Q: How can a small helical protein grip a surface where aromatic rings lie among arginines, lysines and aspartates? Covering the rings means finding partners for nearby charges too. The target is a nucleotidyltransferase domain-containing protein from Bacteroidota.

Target: MLTFNHSGLLVPDNKIASTIQELENEFVSKIASIKRREIFEAYVKYNEDFKKVCNLDKLHQWIDGSYVTKKINPGDIDLLTFVDNSIVSQLGSKLDDFVYPKSELLYGVDAYIIEVYPENHPNNFRYRGDVAYWLDRFTKTRRIRGNKLSKGFLEIKS

Starting minibinder: MSMYEKVKNALERVVREKSKTLSPEEISNEFVAILFKAVEEHEDQGTKEERKKLYRLFKRLIQIVRQ

The two are predicted to dock like this:
Amino acid sequence: MLTFNHSGLLVPDNKIASTIQELENEFVSKIASIKRREIFEAYVKYNEDFKKVCNLDKLHQWIDGSYVTKKINPGDIDLLTFVDNSIVSQLGSKLDDFVYPKSELLYGVDAYIIEVYPENHPNNFRYRGDVAYWLDRFTKTRRIRGNKLSKGFLEIKS
Amino acid sequence: MSMYEKVKNALERVVREKSKTLSPEEISNEFVAILFKAVEEHEDQGTKEERKKLYRLFKRLIQIVRQ
């Protein structure tokens, strides 16, 4: 069960473990919006195609932006997908369809890929820098009337 | 000077001036700090596209930092 503050933002202001079923229930079924249904179906297709290209059974994602708020008609869905660095290196430009700007054009998904380096990898610092950047971005709104508001975002392993 | 150009110059200055004395992790921390400060000070001045360009620049520069 997801909790929102009076501004329609997720709480607590951290990553919140969730599922695709909870995403659909809370942000499609409970909000009267044809646009939200269309975005959700495109997101499902995005995930299916992503899994096929990467030969993955599951995806690890952070979901953010107006889609995971009480806003009636968000324009897209914002997400990050965590992918092992070796897969990213192997596939190269084959992943371009899954990252902004192509992901927005093809699926309506504003997306980036975070390359995962294990803790013992010499390049693990790249992963930690990426996570720090996006954690800061995803726990705050844009400035509204001079102030940033704190908020949560969803973590989905599907 | 745009938010993008200010941040770009700051990131490139870190690489140019500190890459021989700081570890890759220390340089990454400097990059993150510069980006956090830029977002805080200039959020409403930058476009969505400028912010995305900054992230891509960050990713490119961090990849050239030696282990």

A: The binder uses helices 2 and 3 and their connecting loop. It has 67 residues, so every higher number here belongs to the target. All structures and outcomes are computed, not measured, and real binding may differ. Each variant is compared with the template, the best design so far.

Q: Are E40W, K59H and I62M together likely to strengthen binding?

A: No, they are predicted to weaken it greatly. In the template, E40 pairs with target R143 and K148, K59 pairs with D130, and I62 rests against F125. The variant cannot be placed reliably, so lost salt bridges are only a possible cause.

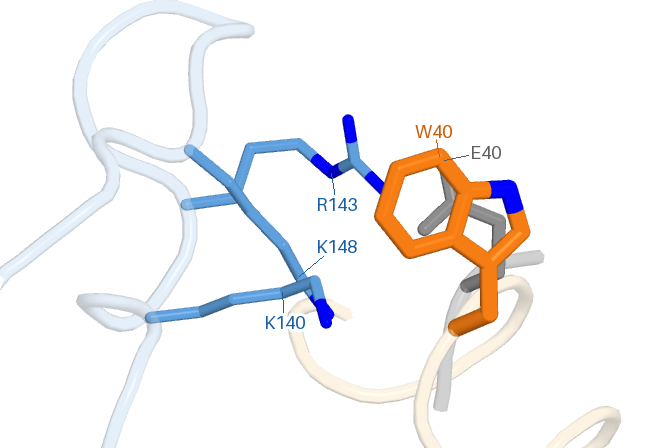
E40W near target K140, R143 and K148, with the old side chain gray, the new one orange and target residues blue. Only one of the repeated predictions is pictured each time, with dashes for its possible hydrogen bonds; the text follows the consensus of the predictions, so the two can differ.

Q: Does V39Y leave predicted affinity intact?

A: No, predicted affinity actually rises sharply, and this becomes the template. On helix 2, valine touched target R137. Tyrosine lies against both R137 and Y133 and hydrogen-bonds to Y133, while its backbone bonds to K148. A ring with a polar tip seems to suit this mixed patch.

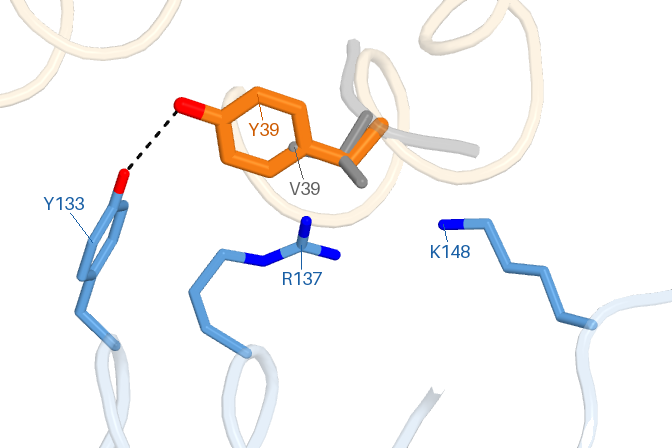
V39Y with target Y133, R137 and K148.

Q: Do L35F and K52R leave modelled binding unchanged?

A: No, modelled binding falls steeply. F35 still meets target Y133, and R52 keeps lysine's contacts with Y100, D110 and Y112, so local contacts don't explain it. Farther away, binder P24 and E25 lose their hold on F125.

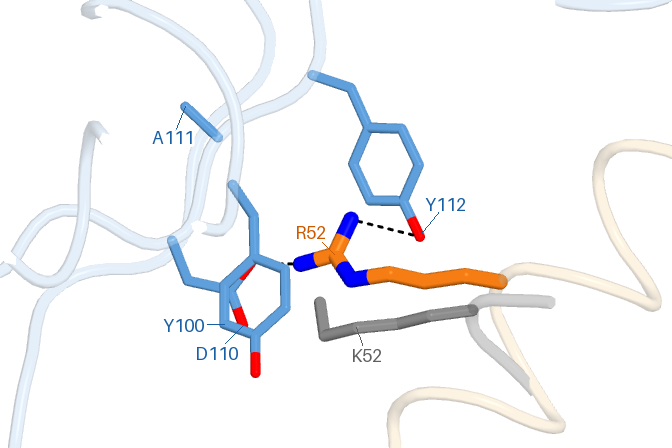
K52R with target Y100, D110, A111 and Y112.

Q: Does Y39K make a better binder?

A: No, a much worse one is predicted. Lysine pairs with target D136, but gives up the ring's contacts with Y133 and R137 and approaches the positive K148. The salt bridge apparently cannot cover those costs.

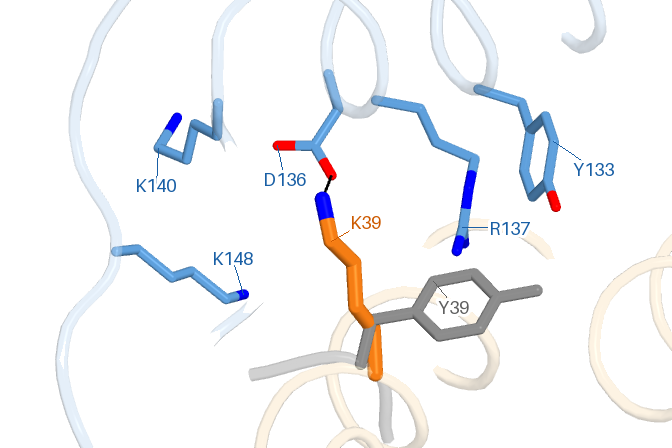
Y39K with target Y133, D136, R137 and K148.

Q: Are Y39W and E49T likely to strengthen binding?

A: No, expected binding is far weaker. Tryptophan keeps the packing against target Y133 and R137, but not the hydrogen bond to Y133. On helix 3, the shorter T49 loses glutamate's bond to Y100. Either loss could matter.

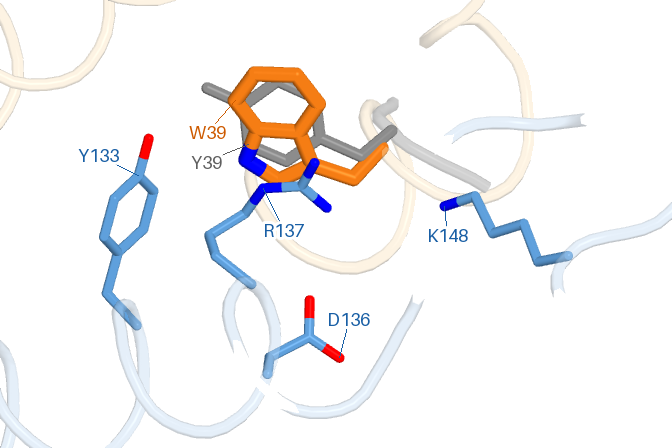
Y39W with target Y133, D136, R137 and K148.

Q: Does R51T preserve predicted affinity?

A: Yes, roughly, and the template stays. Arginine on helix 3 sat near the like charge of target R142, whereas threonine only grazes Y133 and R137. Removing that repulsion seems to gain little.

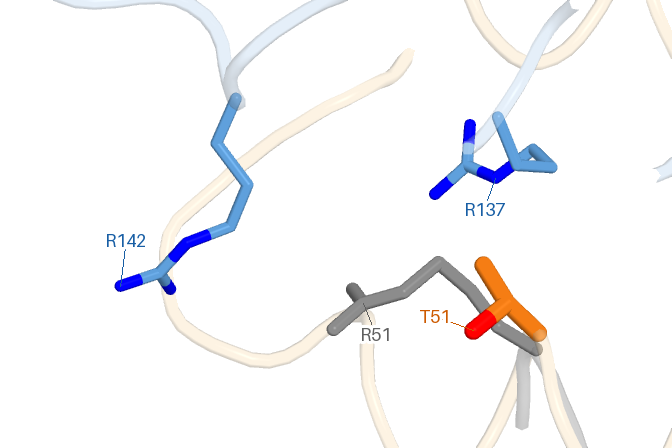
R51T with target R137 and R142.

Q: Is computed binding unchanged by E43A, G46E and K59Y?

A: No, computed binding drops heavily, and the binder shifts. Alanine removes the loop's salt bridges from position 43 to target R137, R142 and K148, although E46 picks up R137. Y59 leaves D130 for V99. Lost charge pairing is a plausible cause.

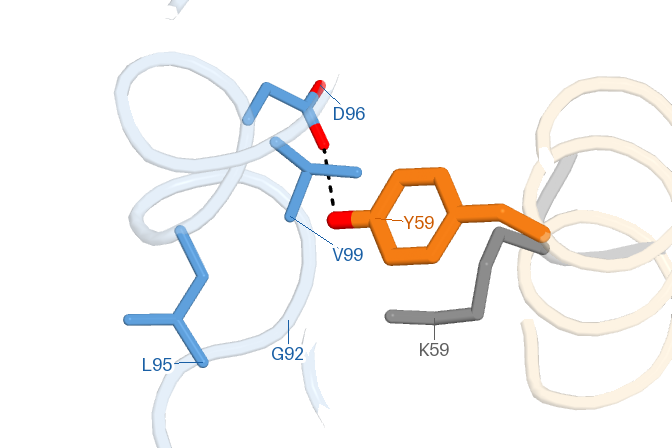
K59Y with target G92, L95, D96 and V99, the old binder overlaid on the new pose.

Q: Do E25K, D44E and K52Q improve the binder?

A: No, it is predicted to be far worse, with no dependable placement. Binder E25, D44 and K52 paired with target R128, R143 and D110, respectively. Reversing the charge at 25 or removing it at 52 could hurt, but the effects cannot be separated.

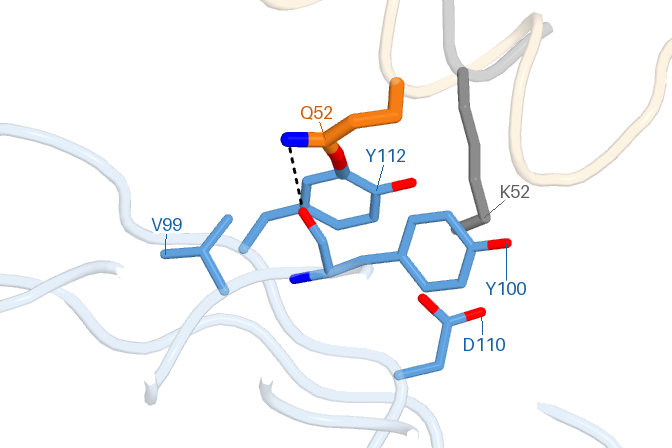
K52Q with target V99, Y100, D110 and Y112.

Q: Are Q63D and R66D likely to tighten binding?

A: Yes, tighter binding is predicted, and both join the template. The old residues, late in helix 3, scarcely reached target R126, and both aspartates form salt bridges with it. Matching its positive charge probably helps.

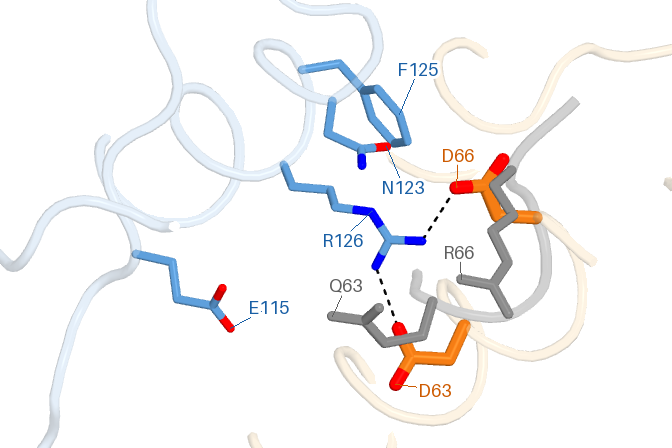
R66D and Q63D with target E115, N123, F125 and R126.

Q: Do R51T, K53E and D66V leave expected affinity intact?

A: Yes, it is modelled as about the same, so none is kept. V66 trades the salt bridge with target R126 for packing against F125, E53 gains a hydrogen bond to Y100, and T51 removes a like charge near R137. Gains and losses may cancel.

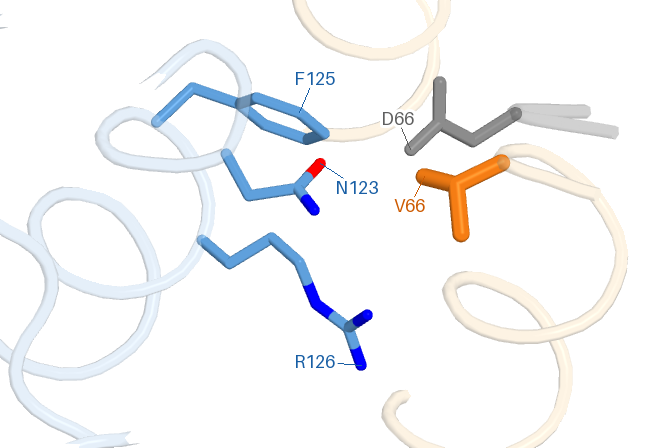
D66V with target N123, F125 and R126.

Q: Does predicted binding stay the same with P24W, F36R and E43D?

A: No, predicted binding goes far down. W24 touches target F125 as proline did. R36 pairs with D136 but loses phenylalanine's contact with A132, and the shorter D43 bonds to the backbone of R143 instead of pairing with its charge. Either exchange might be costly.

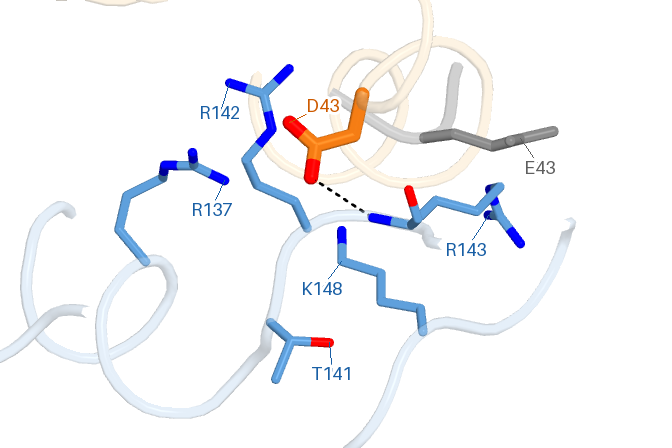
E43D with target R137, R142, R143 and K148.

Q: Do Y55D and D63E make a better binder?

A: No, the prediction is much worse, and its position is uncertain. Binder Y55 nestled among target Y112, Y133 and W134, hydrogen-bonding to D130 and W134. Aspartate removes the ring and could repel D130. That seems likelier to hurt than lengthening the acid paired with R126, though neither substitution is isolated.

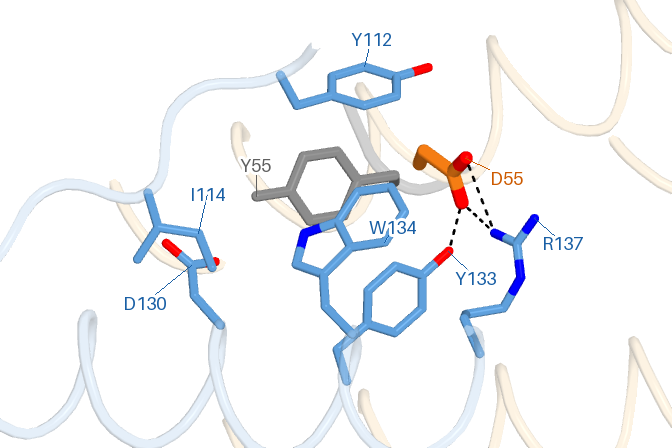
Y55D with target Y112, D130, Y133 and W134.

Q: Are E25N, E43R and I62V likely to strengthen binding?

A: No, far weaker binding is expected, and no trustworthy complex emerges. The acids that paired with target R128 and R143 are gone, and the side chain against F125 and R126 shrinks. R43 may also be repelled by the target's basic loop.

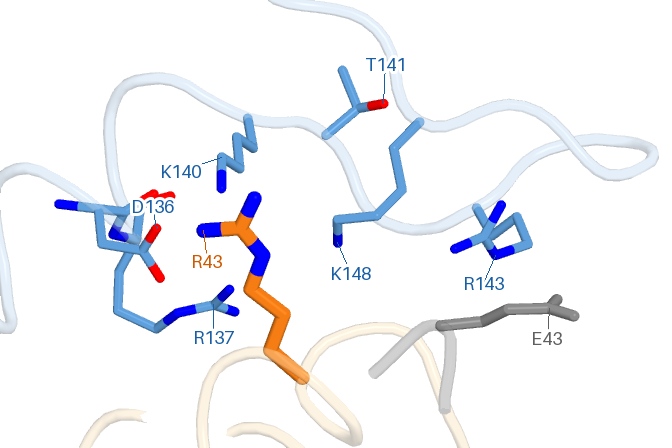
E43R with target R137, K140, R143 and K148, the variant overlaid on the earlier pose.

Q: Do S28Y and D44E preserve modelled affinity?

A: No, modelled affinity falls a long way. Y28 keeps serine's contact with target F125 and adds hydrogen bonds to G129 and D130. E44 moves to R143 and G146, losing aspartate's salt bridges with R137 and K148. Binder L35 also leaves Y133, so the new bonds may come at the expense of the existing fit.

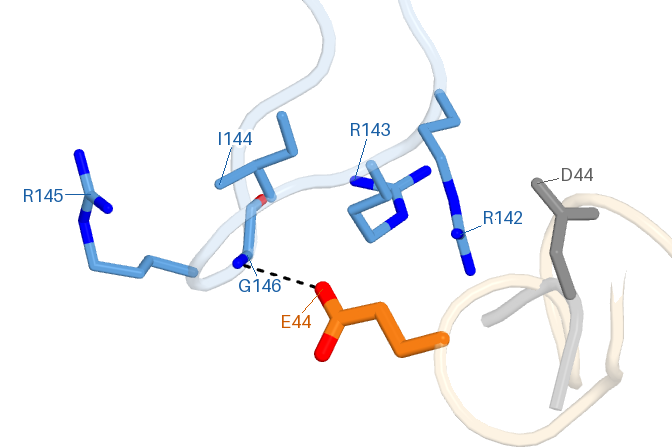
D44E with target R142, R143 and G146, the old binder overlaid on the new pose.

Q: Does D44H leave predicted binding unchanged?

A: Yes, essentially, and the template stays. Histidine makes no lasting target contact, so aspartate's salt bridges with R137 and K148 appear dispensable. Their loss alone therefore probably doesn't explain the previous variant.

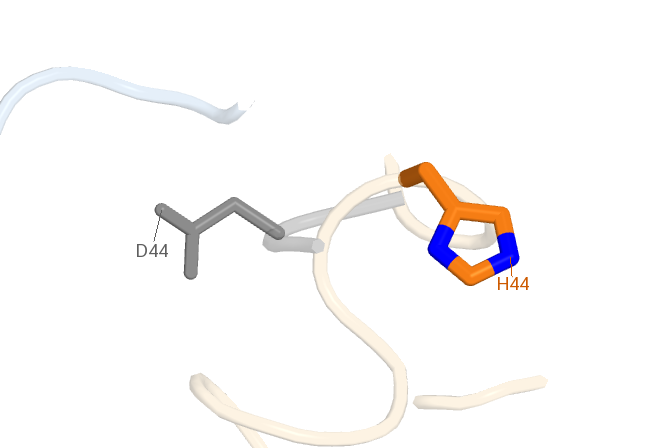
D44H, the old binder overlaid on the new pose, with no target residue near enough to draw.

Q: Do V32L, G46L and R51T improve the binder?

A: Yes, in the prediction they do, and all enter the template. Valine only brushed target G129 and A132, while the longer L32 settles against G129 and Y133. The backbone of L46 gains a hydrogen bond to R142, and T51 removes a positive charge near R137. R51T alone was neutral earlier, which points to the leucines without singling out either.

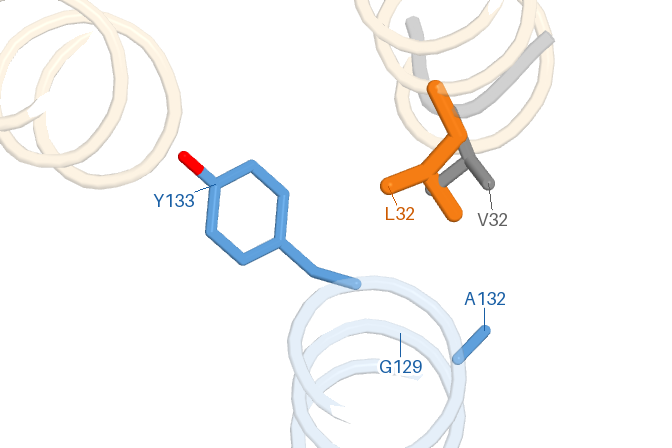
V32L with target G129, A132 and Y133.

Q: Is K59R likely to strengthen binding?

A: No, it is predicted to be neutral, so lysine stays. Arginine keeps the salt bridge with target D130 and also reaches E115 and the backbone of I113. The shared positive charge may be what counts.

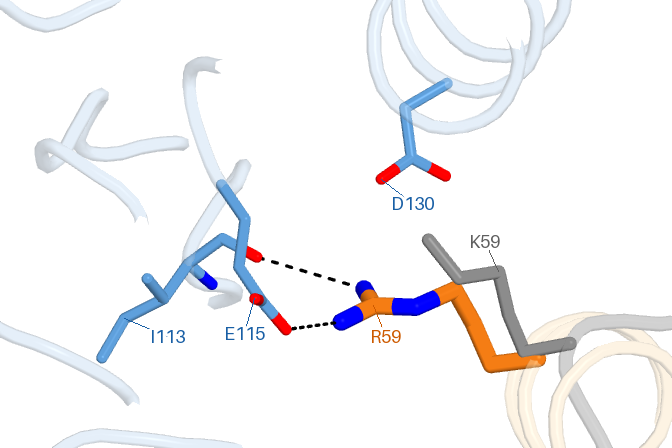
K59R with target I113, E115 and D130.

Q: Do E40K, E41D and I62Y leave computed affinity intact?

A: No, computed affinity drops. K40 loses the salt bridge with target K140, and position 41 stays peripheral. Y62 keeps isoleucine's packing against F125 and R126 and adds a backbone hydrogen bond, while binder L32 leaves G129. The charge reversal is a plausible but unproven cause.

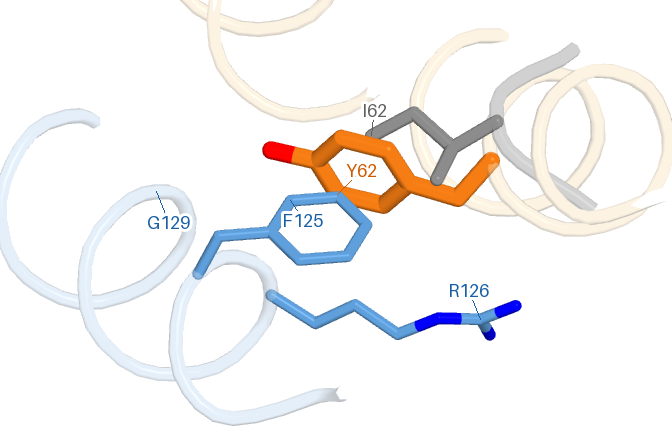
I62Y with target F125, R126 and G129.

Q: Which design comes out best?

A: The one carrying V32L, V39Y, G46L, R51T, Q63D and R66D. It is predicted to bind far better than the start, with a confidently modelled interface.

Its sequence: MSMYEKVKNALERVVREKSKTLSPEEISNEFLAILFKAYEEHEDQLTKEETKKLYRLFKRLIDIVDQ

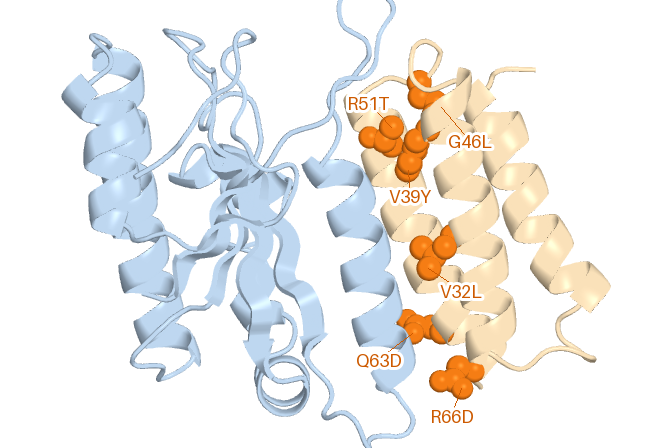
The final complex, target pale blue and binder pale orange, with side chains that differ from the start as orange spheres.

Q: What does this target want from a binder?

A: The predictions favor tyrosines at binder positions 39 and 55, which both pack and hydrogen-bond around target Y133 and W134, supported by hydrophobic L32, L35 and F36. Binder P24, S28 and I62 cover target F125.

Around that core they favor complementary charges: acids at 25 for target R128, at 40 and 43 for the basic loop, and at 63 and 66 for R126, with lysine at 52 for D110 and lysine or arginine at 59 for D130. Much of this rests on combined substitutions, and positions 44, 51 and 66 tolerate some change.

They disfavor replacing the central rings with charged side chains, or facing the basic loop with positive ones. Extra bulk or extra contacts alone do not reliably improve predicted binding.